Researcher: The target is an EF-hand domain-containing protein from Mesangiospermae: MMEKVSQYVRVFNHFDENGDGRISASELRQCVEAIGGKVSWAEAEALVEVLDSDNDGLVGLDDFVRFVEEGEEEEKVKELKEAFKMYEMEGCGCITAKSLKRMLGRLGECKSIDECETMIARFDLNGDGVLSFDEFRVMML

The starting minibinder is: QPEIKYLKEIIKTSKNGKKGKRIKITAIIILVMAKVFRSEDKDPGEKLYFLFLLQYLLVRLKNQQ

This is the structural model for those sequences.
């Protein structure tokens, strides 16, 4: 089973510049600027306040994870199906190495078809070289 | 990059209020995830999982609007 928390920690650590386990408004502003956006100091403080459950002016890892994972189970399954459909090619009902390569390319990742086949093979339960929605859902839940 | 432009537009134009702030936060998180995805050398299984998580959050964002 893949651990969701370890992936969230990686993202959280990109916000947490000083490594103290908390995200300040200053760190949020710096991250927004690093991704090509811009927010005012007041706006950054307001965003931190939305996430900050203990009102200490900082966002902890548990606040971050709670925000990302919020929502009802049925809504999450629906959203997983919608995400799966973004990988479909010509209505095939599955994720192929070709469709995965296309989506990786949109994020600036150059992978060969062979590499994409290797990625799929790690989660391909029935060994048919593609990922069904059931396989995708098992992977994500 | 259409997804990147879309997300930056959300950060720029999202409404005040609690819902608008949550949408903006989600967009910021997705952009950081995209940066992390590109900048870190992960094994193929971890990359695939992270890619799918990123796409899931993008769908959630679009549905919140």
């Amino acid at each position: 089973m893949m651990e969701k928390v370890s992936q969230y920690v990686r993202v959280f650590n990109h916000f947490d510049e000083n490594g103290d386990g908390r995200i300040s408004a200053s760190e949020l502003r710096q991250c927004v600027e690093a991704i090509g956006g811009k927010v005012s100091w007041a706006e950054a403080e307001a965003l931190v306040e939305v996430l900050d459950s203990d009102n200490d002016g900082l966002v902890g890892l548990d606040d971050f994870v709670r925000f990302v994972e919020e929502g009802e189970e049925e809504e999450k399954v629906k959203e997983l199906k919608e995400a799966f459909k973004m990988y479909e090619m010509e209505g095939c009902g599955c994720i192929t190495a070709k469709s995965l390569k296309r989506m990786l390319g949109r994020l600036g990742e150059c992978k060969s078809i062979d590499e994409c086949e290797t990625m799929i093979a790690r989660f391909d339960l029935n060994g048919d070289g593609v990922l069904s929605f059931d396989e995708f859902r098992v992977m994500m839940l | 990059q259409p997804e990147i432009k879309y997300l930056k537009e959300i950060i720029k134009t999202s409404k005040n209020g609690k819902k608008g702030k949550r949408i903006k936060i989600t967009a910021i998180i997705i952009l950081v995830m995209a940066k992390v995805f590109r900048s870190e050398d992960k094994d193929p299984g971890e990359k695939l999982y992270f890619l799918f998580l990123l796409q899931y959050l993008l769908v959630r964002l679009k549905n919140q609007q």

Modeller: All structures and binding changes here are computed predictions, not measurements.

Researcher: Would you expect changing binder lysine 35 to aspartate to destabilise the complex?

Modeller: No, predicted stability stays about the same. In helix 2, Lys35 only grazes target Ala34 and Ile35. Aspartate rests against Ile35 and hydrogen-bonds to target His14, but brings no clear advantage, so the starting design remains the incumbent.

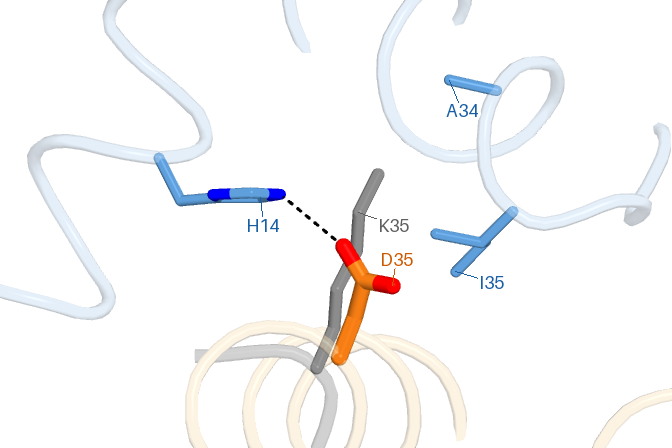
Lysine 35 to aspartate, with the old side chain gray, the new one orange, and target His14, Ala34 and Ile35 blue. These views use one predicted model apiece and draw its polar contacts as dashes; some don't hold up in repeat predictions, and the text doesn't count them.

Researcher: Does the variant changing tyrosine 49 to phenylalanine outperform the incumbent?

Modeller: No, it is predicted to be on par. This helix 3 ring loses target Met2 but keeps Lys4, Gln7, Met139 and Met140, suggesting the hydroxyl is dispensable. Tyrosine stays.

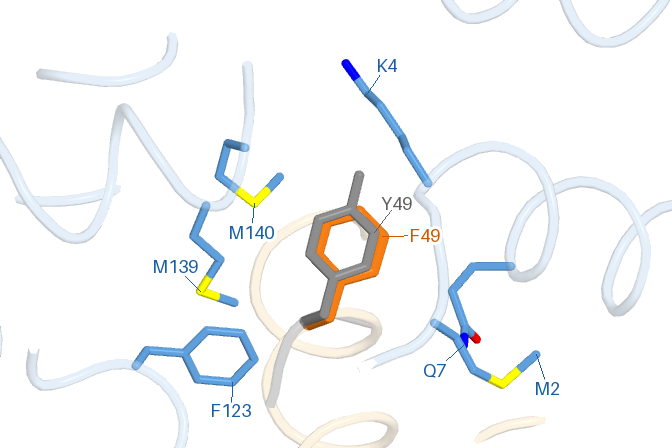
Tyrosine 49 to phenylalanine, beside target Met2, Lys4, Gln7, Met139 and Met140.

Researcher: Which way does phenylalanine 52 to leucine shift affinity?

Modeller: Neither way; predicted affinity is about unchanged. Leucine, in helix 3, keeps target Tyr87, Phe136 and Met139 but no longer reaches Ile95, Leu131 or Met140. A smaller hydrophobic side chain seems sufficient, though it is not adopted.

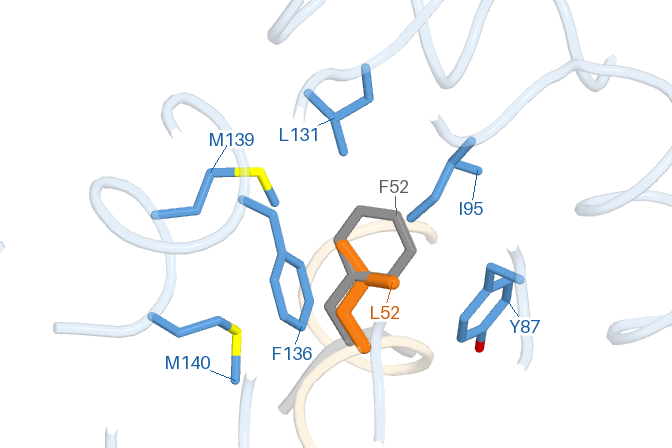
Phenylalanine 52 to leucine, among target Tyr87, Ile95, Leu131, Phe136, Met139 and Met140.

Researcher: Is the effect of lysine 24 to arginine positive, negative or null?

Modeller: Essentially null, as modelled. Either positive side chain forms a salt bridge from helix 2 to target Glu43, which may matter more than the contact with target Leu47 that arginine gives up. Lysine stays.

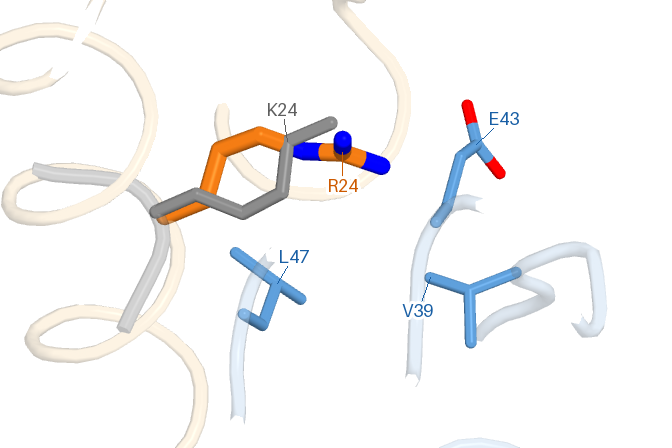
Lysine 24 to arginine, near target Val39, Glu43 and Leu47.

Researcher: Does leucine 51 to histidine make the design bind better?

Modeller: Yes, predicted binding goes up by a large margin. In helix 3, Leu51 lies against target Tyr87, Leu104 and Leu107. Histidine keeps Leu104, loses Leu107 and hydrogen-bonds to Tyr87, so a ring that both packs and offers a polar partner may suit this spot.

The binder's first three residues also gain contacts with target Arg106 and Gly108, including a backbone hydrogen bond from binder Glu3 to Arg106, so part of the benefit may be indirect. This variant becomes the incumbent.

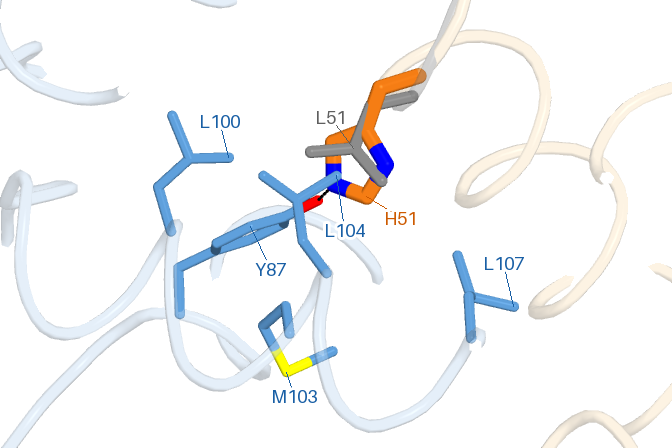
Leucine 51 to histidine, with target Tyr87, Leu104 and Leu107.

Researcher: True or false: with His51 in place, arginine 60 to glutamine weakens binding.

Modeller: False; computed binding is roughly equal. Late in helix 3, Arg60 hydrogen-bonds to the backbone of target Val68 and Glu70 and forms a salt bridge with Glu79. Glutamine replaces these with a hydrogen bond to Glu79, so the charge appears optional. Arginine stays.

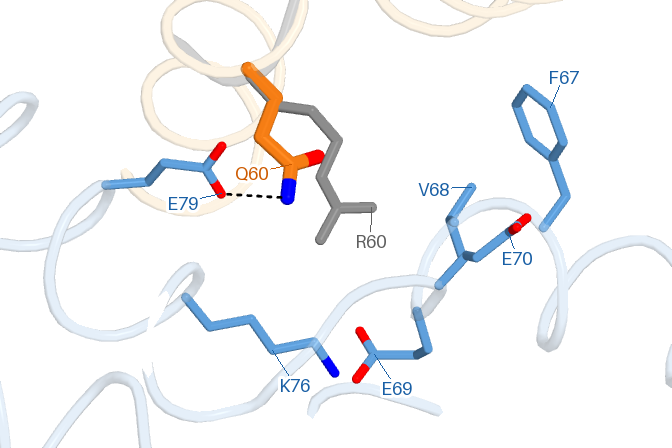
Arginine 60 to glutamine, near target Val68, Glu70 and Glu79.

Researcher: Would leucine 48 to isoleucine destabilise the complex?

Modeller: Yes, the complex is predicted to be less stable. This helix 3 position still meets target Leu100, Met119 and Phe123 but trades Met139 for Ile120. The binder's N-terminal end also loses contacts with target Arg106 and Leu107. Branching nearer the backbone may fit this pocket less well, despite similar hydrophobicity.

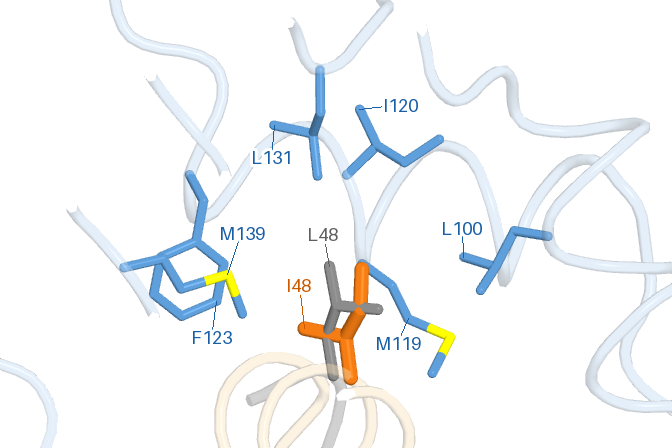
Leucine 48 to isoleucine, among target Leu100, Met119, Ile120, Phe123 and Met139.

Researcher: Does glycine 45 to glutamine beat the incumbent?

Modeller: No, it is predicted to underperform. Gly45, early in helix 3, only brushes target Met2, Arg122 and Phe123. Glutamine settles against Phe123, but the same N-terminal contacts disappear as in the previous trial. The added bulk may shift how the binder sits.

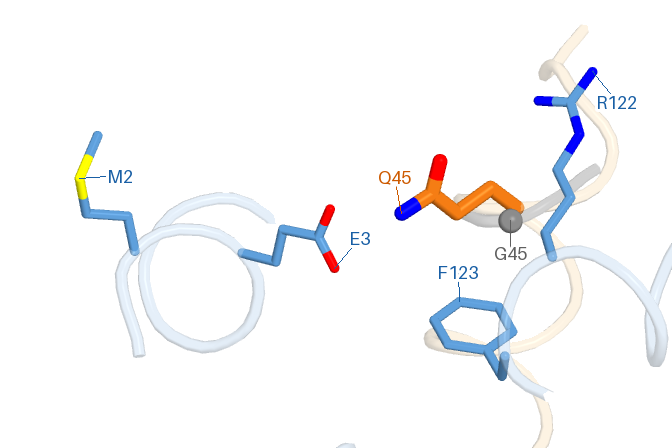
Glycine 45 to glutamine, beside target Met2, Arg122 and Phe123.

Researcher: In which direction does proline 44 to glutamine move affinity?

Modeller: Downward, in the prediction. Both residues touch target Thr118 and Met119, so the local contacts don't explain it. Proline's rigidity may help set the start of helix 3; elsewhere, the backbone hydrogen bond to target Arg106 is lost.

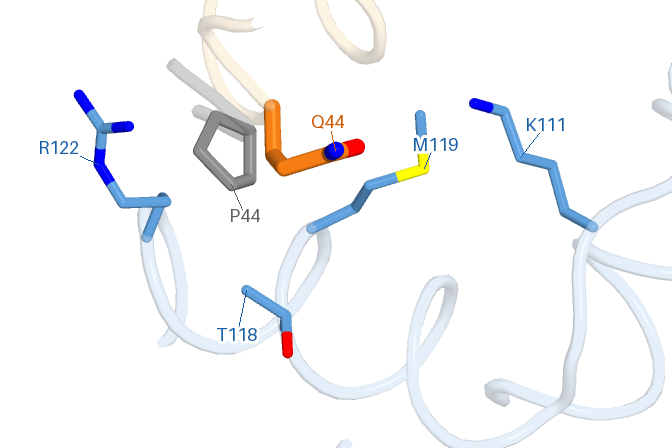
Proline 44 to glutamine, with target Thr118 and Met119.

Researcher: Is glutamine 55 to lysine positive, negative or null for affinity?

Modeller: Negative, as computed. Gln55, in helix 3, leans on target Tyr87. Lysine also reaches target Met103 and Leu107, but brings its positive charge close to Arg106. Repulsion plausibly outweighs the extra packing.

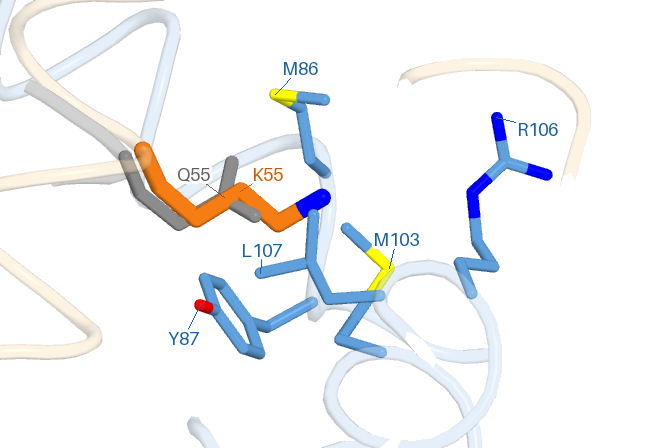
Glutamine 55 to lysine, near target Tyr87, Met103, Arg106 and Leu107.

Researcher: Does arginine 38 to tyrosine improve binding?

Modeller: No, it is predicted to bind worse. Arg38, in helix 2, forms a salt bridge with target Glu109. Tyrosine instead lies against target Leu107 and hydrogen-bonds to its backbone, while the binder's N-terminal end loses contacts with target Arg106 and Gly108. The new interactions apparently fail to cover those losses.

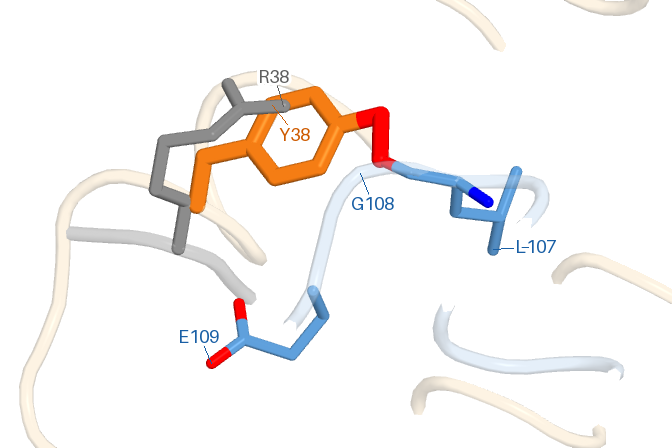
Arginine 38 to tyrosine, beside target Leu107, Gly108 and Glu109.

Researcher: True or false: leucine 57 to isoleucine gives weaker binding than the incumbent.

Modeller: False; modelled binding is much the same. In helix 3, Leu57 hardly reaches target Tyr8 and Val68. Isoleucine makes fuller contact with Val68, without evident benefit. The incumbent still carries only the His51 substitution.

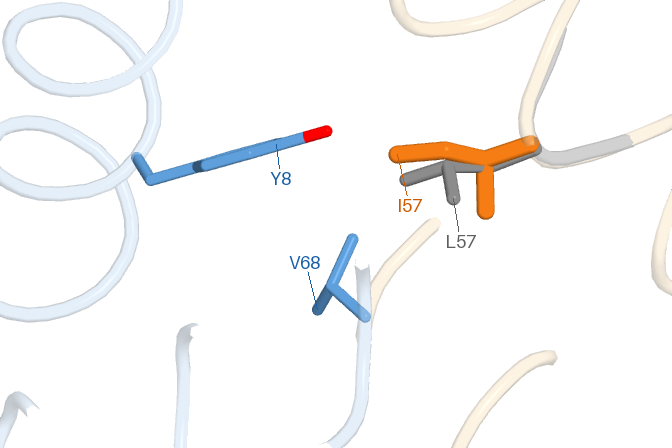
Leucine 57 to isoleucine, with target Tyr8 and Val68.

Researcher: Would you expect arginine 22 to proline to destabilise the complex?

Modeller: Yes, predicted stability falls. Proline keeps the contact with target Phe67 but loses arginine's salt bridge to target Glu70. It also lacks the backbone NH used in helical hydrogen bonding, so strain in helix 2 could contribute.

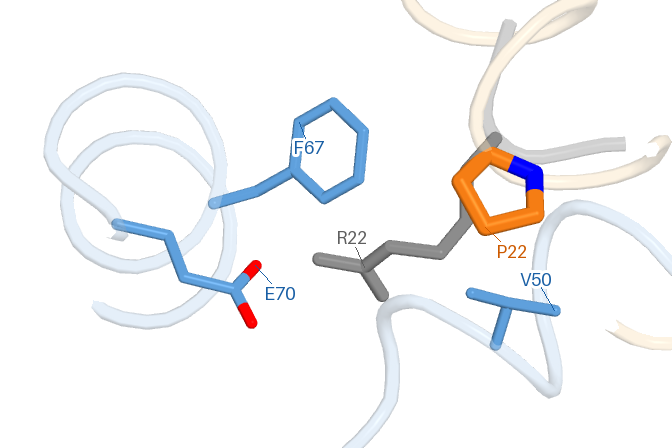
Arginine 22 to proline, near target Val50, Phe67 and Glu70.

Researcher: Is it correct that valine 36 to isoleucine outperforms the incumbent?

Modeller: Yes, it is predicted to bind better. In helix 2, Val36 rests on target His14. Isoleucine, one carbon larger, keeps that contact and reaches target Val11, probably filling spare hydrophobic space. Ile36 joins His51 in the incumbent.

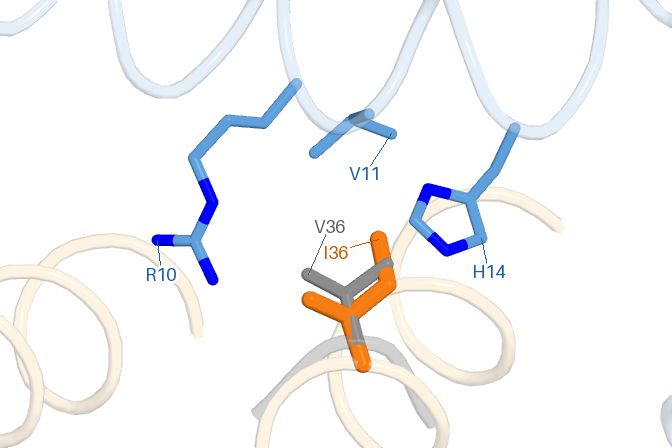
Valine 36 to isoleucine, beside target Arg10, Val11 and His14.

Researcher: Which way does tyrosine 56 to phenylalanine shift affinity?

Modeller: Neither way, to judge by the prediction. This helix 3 ring loses its hydrogen bond to target Glu79 but still lies against Glu79 and Leu80, and adds target Lys76. Ring packing seems enough here. Tyrosine stays.

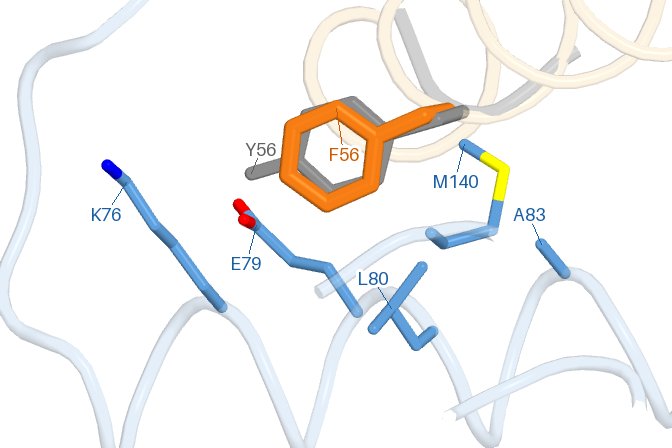
Tyrosine 56 to phenylalanine, with target Lys76, Glu79 and Leu80.

Researcher: Is the effect of phenylalanine 50 to methionine positive, negative or null?

Modeller: Negative for predicted affinity. From helix 3, Phe50 covers target Gln7, Arg10 and Val11. Methionine loses Arg10, and binder Glu46 loses its hydrogen bond to Gln7. A broad, rigid ring may suit this surface better than a flexible chain.

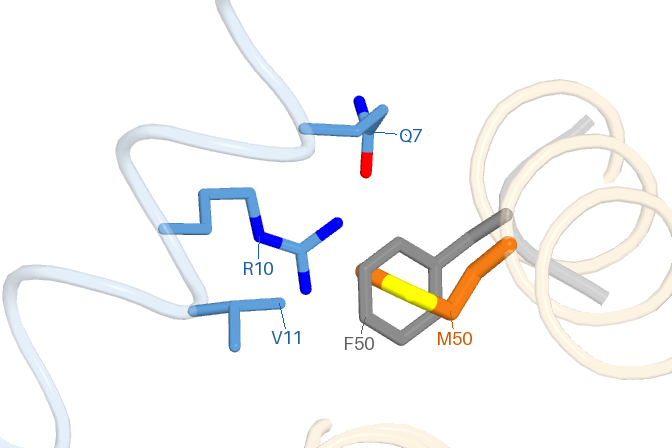
Phenylalanine 50 to methionine, near target Gln7, Arg10 and Val11.

Researcher: Which design is best overall?

Modeller: The one combining leucine 51 to histidine with valine 36 to isoleucine. It is predicted to bind far better than the start, with a confidently modelled interface: QPEIKYLKEIIKTSKNGKKGKRIKITAIIILVMAKIFRSEDKDPGEKLYFHFLLQYLLVRLKNQQ

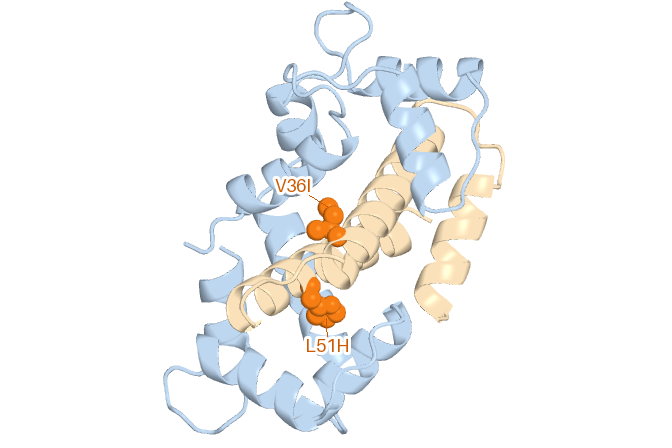
The final complex, with the target pale blue, the binder pale orange, and binder Ile36 and His51 as orange spheres.

Researcher: What does this target want from a binder?

Modeller: The predictions favor largely hydrophobic faces on helices 2 and 3, with well-placed polar partners. On the binder, that means histidine at 51 to hydrogen-bond with target Tyr87, isoleucine at 36 to reach target Val11, leucine at 48 in the pocket around target Phe123, and phenylalanine at 50 against target Arg10. Binder Ile25, Ile28 and Ile29 also make hydrophobic contacts, but are untested.

They also favor keeping binder Arg22 and Arg38 opposite target Glu70 and Glu109, and binder Pro44 and Gly45 at the start of helix 3. Binder positions 24, 35, 49, 52, 56, 57 and 60 tolerate the substitutions tried. The predictions argue against proline at 22, extra bulk at 45 and positive charge at 55, and against assuming that an added contact alone improves a design.